The target was pyridoxine/pyridoxamine 5'-phosphate oxidase from Actinomycetes.

Target sequence: MGVELSEAVRALIDGRNYAALATINADGGPQTSAMWVGRDGDDLLFSTVAGRSKERNMRRDPRVSVTIMDREDPERYTEIRGRASITPDPERSLDNELSHKYDGRDAGPDAPGAERVIVRVVAERVTGHVR

Starting minibinder sequence: MDYSKMTKEEVKEELEKIYEKGDTAFALALIAFILALWKEENHPDIAVEDIDIDFSNFDVDALLS

The two are predicted to dock like this:
């Protein structure tokens, strides 16, 4: 069960702002990725490909941190700590949705054999200057 | 500041400054933010999801290539 996000936090997620998704490597160190981000209610959604380091990290240890900065003013940022879960996206529906949000078009082709997945982050704590 | 309009050299200097202050979670988030905006304008062929930054292996030249 996640925490409720404020309207201000939802607006940051809904805008064309890039997220920084931090995951935990096997050695305990962090990996941070730039990501397109979406929302389903108060859950954050990311599209990635099975087998990538971030995807393997989240399967091993679901703890993540997501920082979203306003593209016009990075001092207007939120940090959302939560837990990731991963489900298949064989139709690439989230990937296409995010491509429309950010680029105004359907997603381009994936590499042969790529398996798209949806990462769902349930928020547990919100901090930062926008909360 | 409009990071997307910086030259490669200016971006490199800015990222190095941020990293030198510390490899905190916020510093890495800011680096990811700057890279995403810069590549959006200057390398639209590079997918945002391919921008990955590890604390233990920070290489600004590789990130900008």
């Amino acid at each position: 069960m996640g925490v409720e996000l404020s309207e201000a936090v939802r607006a940051l997620i809904d805008g064309r702002n890039y997220a920084a998704l931090a995951t935990i490597n096997a050695d305990g160190g962090p990996q941070t990725s730039a990501m397109w981000v979406g929302r389903d209610g108060d859950d954050l959604l990311f599209s990635t490909v099975a087998g990538r380091s971030k995807e393997r990290n989240m399967r091993r240890d679901p703890r993540v941190s997501v920082t979203i900065m306003d593209r016009e003013d990075p001092e207007r940022y939120t940090e959302i700590r939560g837990r990731a879960s991963i489900t298949p996206d064989p139709e690439r529906s989230l990937d296409n949705e995010l491509s429309h949000k950010y680029d105004g078009r359907d997603a381009g082709p994936d590499a042969p054999g790529a398996e798209r997945v949806i990462v769902r982050v349930v928020a547990e704590r919100v901090t930062g200057h926008v909360r | 500041m409009d990071y997307s309009k910086m030259t490669k050299e200016e971006v490199k200097e800015e990222l190095e400054k941020i990293y030198e202050k510390g490899d905190t979670a916020f510093a890495l988030a800011l680096i990811a933010f700057i890279l995403a905006l810069w590549k959006e304008e200057n390398h639209p062929d590079i997918a945002v999801e391919d921008i990955d930054i590890d604390f233990s292996n920070f290489d600004v030249d590789a990130l900008l290539s």

All structures and binding outcomes below were computed, and none was measured experimentally.

The first candidate carried L37A in the binder's second helix, where leucine rested against target Y18 and R71. With L37A in place, predicted binding fell sharply, and the starting design remained the parent. Alanine made no stable contact with the target, probably because a methyl group could not span the space leucine had filled.

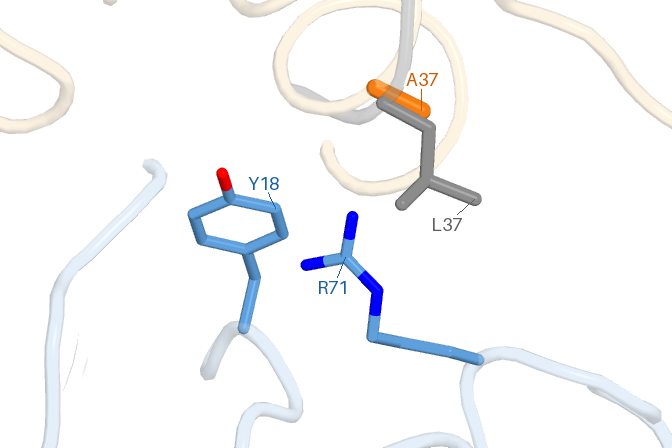
L37A beside target Y18 and R71, with the old side chain gray, the new one orange and target residues blue. The close-ups each come from a single predicted structure, whose polar contacts are dashed; the text follows the consensus of the predictions, so the two can differ.

L30Y replaced a leucine in the same helix that touched target M69. The computed binding verdict was an improvement, and this candidate became the parent. Tyrosine kept M69 and also reached target P74. Aromatic rings sit well against methionine and proline, so the broader contact plausibly explained the gain.

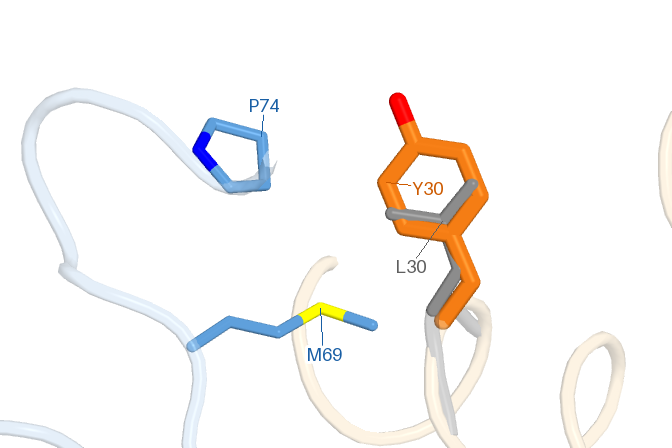
L30Y with target M69 and P74.

E40F changed a helical glutamate that formed salt bridges with target R16 and R71 and both touched and hydrogen-bonded to target Y18. Predicted affinity went down steeply, and the change was dropped. Phenylalanine lay against target Y18, A34, M35 and W36, while binder E41 took up polar bonds to target R16 and Y18. These additions apparently could not replace a carboxylate serving both arginines.

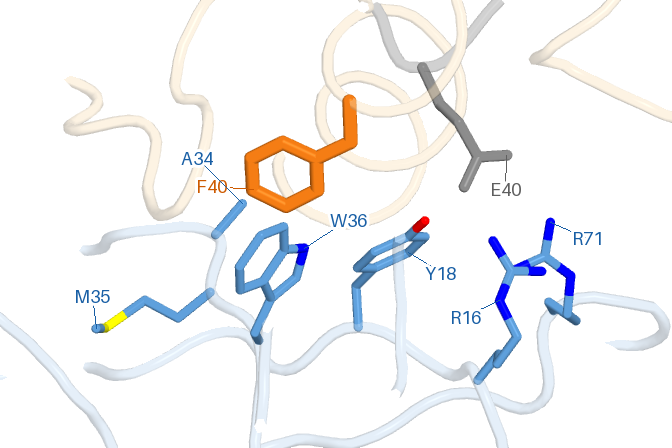
E40F with target R16, Y18, A34, M35, W36 and R71.

I51V shortened a binder loop residue that contacted target A34 and shared a backbone hydrogen bond with it. Modelled engagement of the target waned, so isoleucine stayed. Valine only grazed target T32 and S33, and the backbone bond was gone, as was the hydrogen bond from binder D52 to target S33. The longer side chain may have helped seat the loop against the target strand.

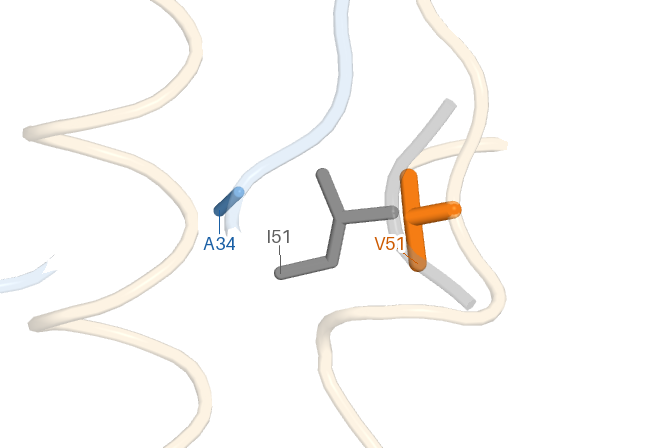
I51V with target A34.

L37Y put an aromatic ring in place of the leucine lying against target Y18 and R71. The mutation severely compromised predicted affinity and was discarded. Tyrosine kept both neighbors and added a hydrogen bond to the backbone of target Y18, but binder E49 lost its salt bridge to target R52. The ring may have been too bulky to fit without shifting other contacts.

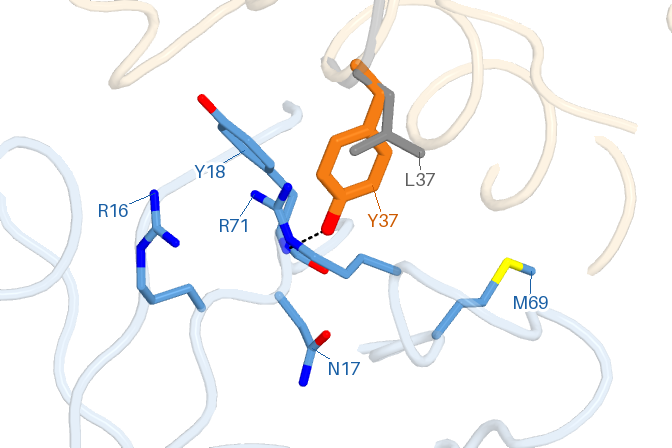
L37Y with target R16, N17, Y18, M69 and R71.

I53H altered a binder strand residue whose backbone was hydrogen-bonded to that of target T32. With histidine in place, computed binding fell markedly, and the parent was retained. H53 merely brushed target Q31, T32 and S33, without the backbone bond. Binder E49 also lost its bonds to target R52 and K54 and approached the like-charged target D95. Removing a β-branched residue, well suited to strands, probably loosened the pairing and displaced the preceding loop.

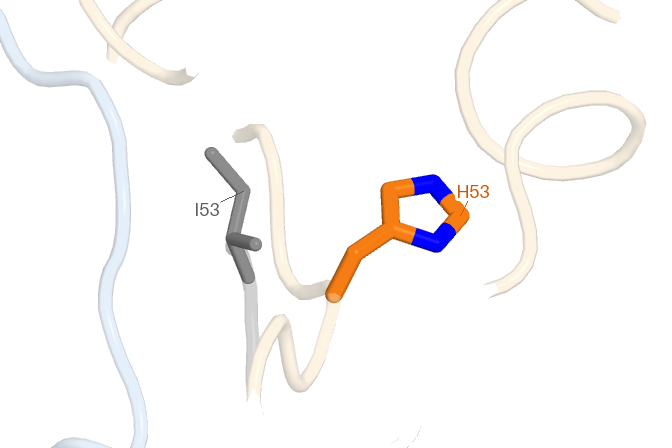
I53H, with the old binder overlaid on the new pose and no target residue near enough to be drawn.

E40P substituted proline for the glutamate bonded to target R16, Y18 and R71. The predicted verdict was much worse, and the change was not kept. The binder could not be placed reliably on the target, so no new contacts could be assigned. Proline lacks the charge and tends to break helices, and either could have contributed.

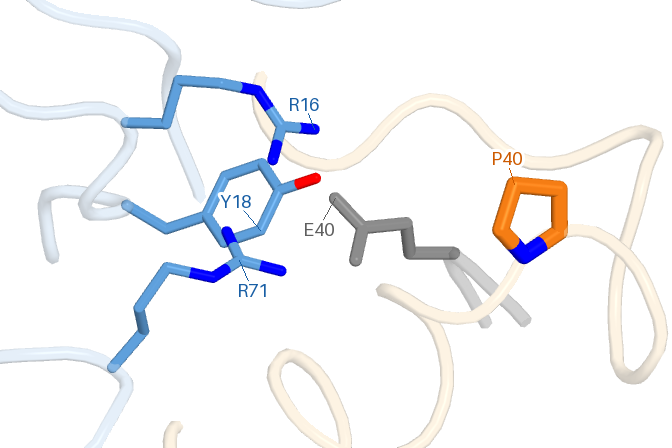
E40P overlaid on the parent's pose, with target R16, Y18 and R71.

E40W exchanged the same partner of target R16, Y18 and R71 for tryptophan. Expected affinity went far down, and glutamate was retained. The binding geometry was again too uncertain to interpret. Phenylalanine, proline and tryptophan all lacked a negative charge, which suggested that pairing with the arginines mattered.

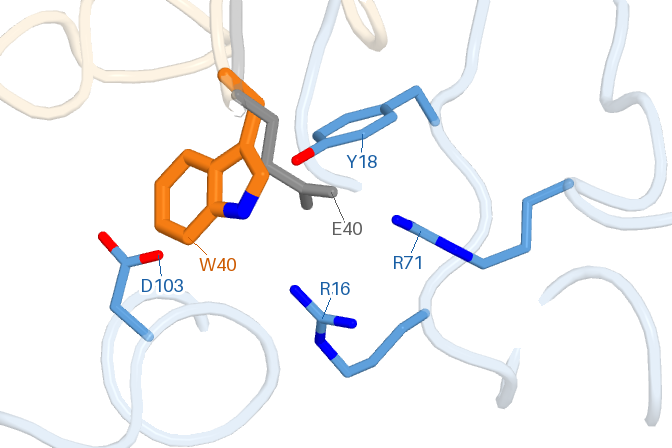
E40W overlaid on the parent's pose, with target R16, Y18, R71 and D103.

L37F placed a ring without a hydroxyl where leucine met target Y18 and R71. Predicted engagement waned greatly, and the parent stood. Phenylalanine still touched both residues, but binder V48 left target A34 and M35, and binder E49 moved against target W36 and near D95. As with tyrosine, the disturbance appeared elsewhere, suggesting that the site needed leucine's shape as well as its hydrophobicity.

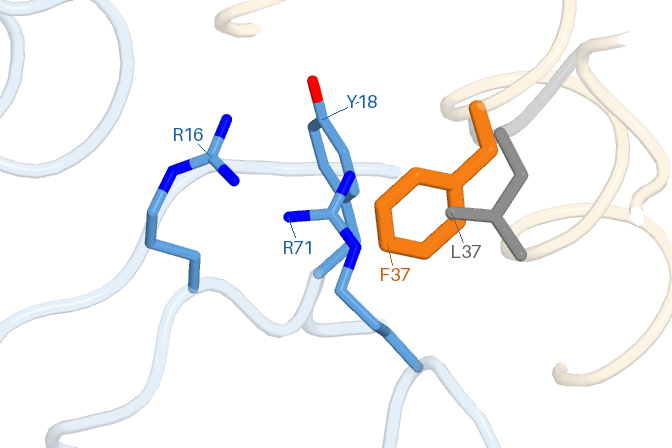
L37F with target R16, Y18 and R71.

A36L enlarged a helical alanine that sat against target Y18. The mutation strongly compromised modelled affinity and was set aside. Leucine reached target A34 as well as Y18, but binder L37 lost target Y18 and binder L28 lost target P30 and T32. Binder V48 and E49 formed new hydrogen bonds with target W36. The extra bulk seemed to have pushed the helix out of its seat.

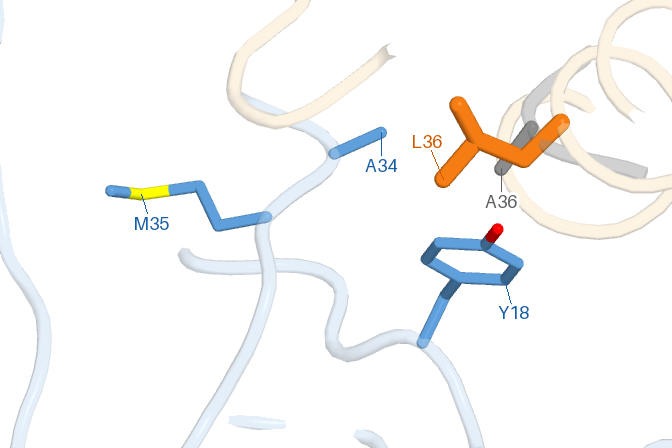
A36L with target Y18, A34 and M35.

L28H replaced a leucine of the second helix that leaned on target P30 and T32. With L28H in place, predicted binding rose substantially, and this candidate became the parent. Histidine made only glancing contact with those residues. Binder F55 settled against target T32, while binder D54 lost its hydrogen bond to target N25. These contacts did not readily explain so large a gain, particularly as F55 had made the same contact in the L37A candidate.

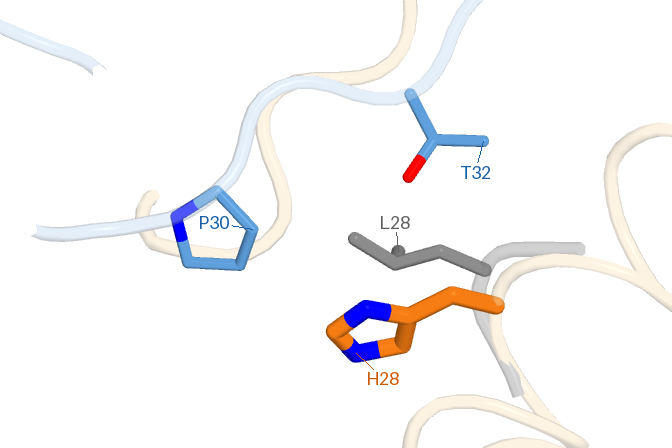
L28H with target P30 and T32.

V48I lengthened a binder loop valine that touched target Y18, A34 and W36. The computed verdict was essentially steady, and the change was not adopted. Isoleucine kept target Y18 and A34 but lost W36. The site apparently accepted either branched side chain, with no benefit from the extra carbon.

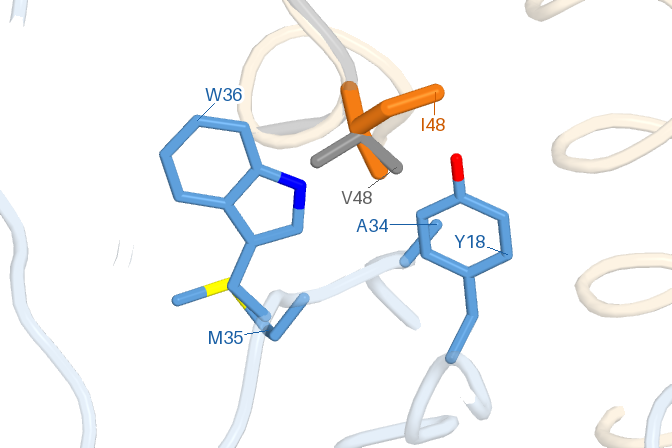
V48I with target Y18, A34, M35 and W36.

L37D introduced a negative charge where leucine lay against target Y18 and R71. Predicted affinity went down sharply, so leucine stayed. Aspartate formed a salt bridge with target R71, but the Y18 contact disappeared and binder E40 lost its salt bridge to target R16. Charge pairing seemed a poor exchange for a snug nonpolar fit, which the smaller and the aromatic replacements had probably also spoiled.

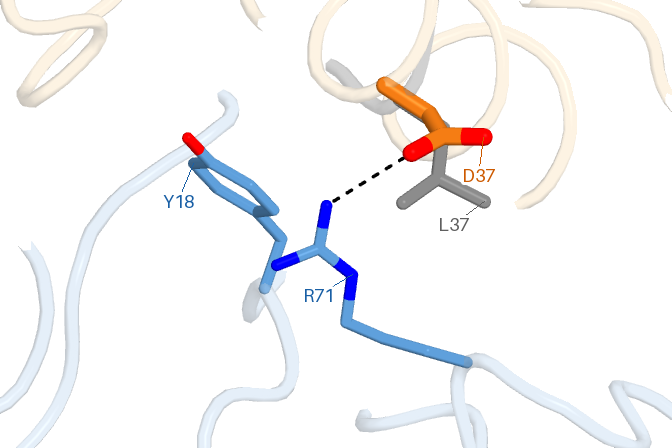
L37D with target Y18 and R71.

A32I enlarged a helical alanine that only skimmed target A20, T32 and A34. Modelled engagement intensified, and this candidate became the parent. Isoleucine made firm contact with target A20, T32, S33 and A34, probably filling space that alanine had left empty over these small residues. Binder E49 gained a hydrogen bond to target T48, and binder D52 traded its polar bonds with target S33 and K54 for a hydrogen bond to Q31.

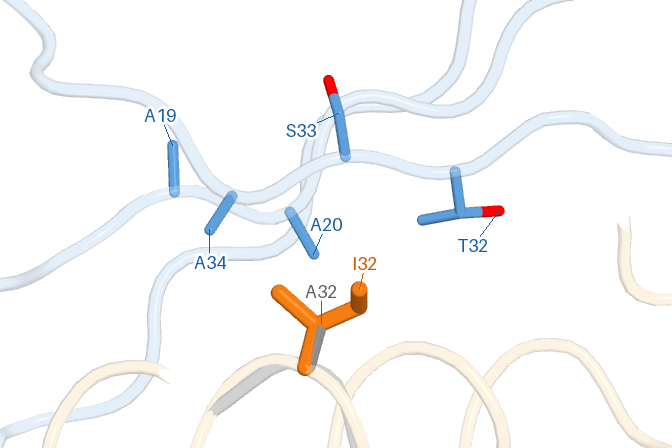
A32I with target A19, A20, T32, S33 and A34.

I53V trimmed the binder strand residue paired through its backbone with target T32. The mutation largely spared predicted affinity, and the parent was left unchanged. Valine preserved the backbone hydrogen bond. Alongside the histidine result, this suggested that a strand-favoring side chain mattered more here than its exact length.

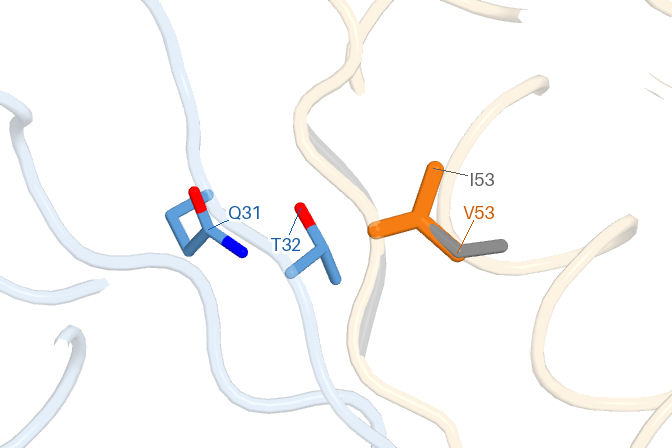
I53V with target Q31 and T32.

Y30F removed the hydroxyl from the binder tyrosine that touched target M69 and P74. With phenylalanine in place, computed binding fell, and tyrosine was retained. The ring kept target P74 but lost M69, while binder Y3 also came against P74. No hydrogen bond to the target had been seen for the hydroxyl, so it may instead have helped position the ring. Leucine and phenylalanine each reached only part of the surface that tyrosine covered.

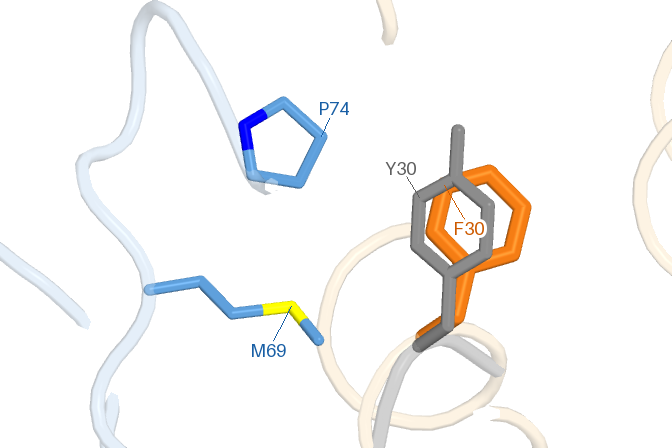
Y30F with target M69 and P74.

The best design combined L28H, L30Y and A32I. It had a confidently modelled interface and was predicted to bind far better than the starting design.

Final sequence: MDYSKMTKEEVKEELEKIYEKGDTAFAHAYIIFILALWKEENHPDIAVEDIDIDFSNFDVDALLS

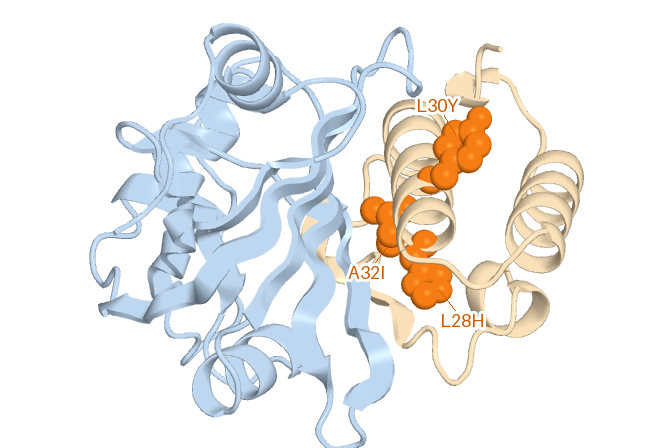
The final complex, with the target pale blue, the binder pale orange and the side chains that differ from the start as orange spheres.

For this target, the predictions favored a binder helix with closely fitted side chains. These were tyrosine at position 30 across target M69 and P74, isoleucine at 32 over target A20 and T32 to A34, a small alanine at 36 against target Y18, and leucine at 37 against target Y18 and R71. Glutamate was favored at 40, where it joined target R16, Y18 and R71. Histidine was strongly preferred to leucine at 28, for unclear reasons. Binder F26, A29 and F33 also lined this interface but were never varied.

Beyond the helix, the predictions favored backbone pairing with the target strand from P30 to A34, supported by binder I51 and by isoleucine or valine at 53. Either of those side chains also served at 48. The untested binder E49 and D50 supplied negative charge beside target R52. The predictions argued against removing the charge at 40, adding bulk at 36, placing small, aromatic or acidic residues at 37, and using phenylalanine at 30, valine at 51 or histidine at 53. New contacts often brought no predicted benefit when existing ones were displaced.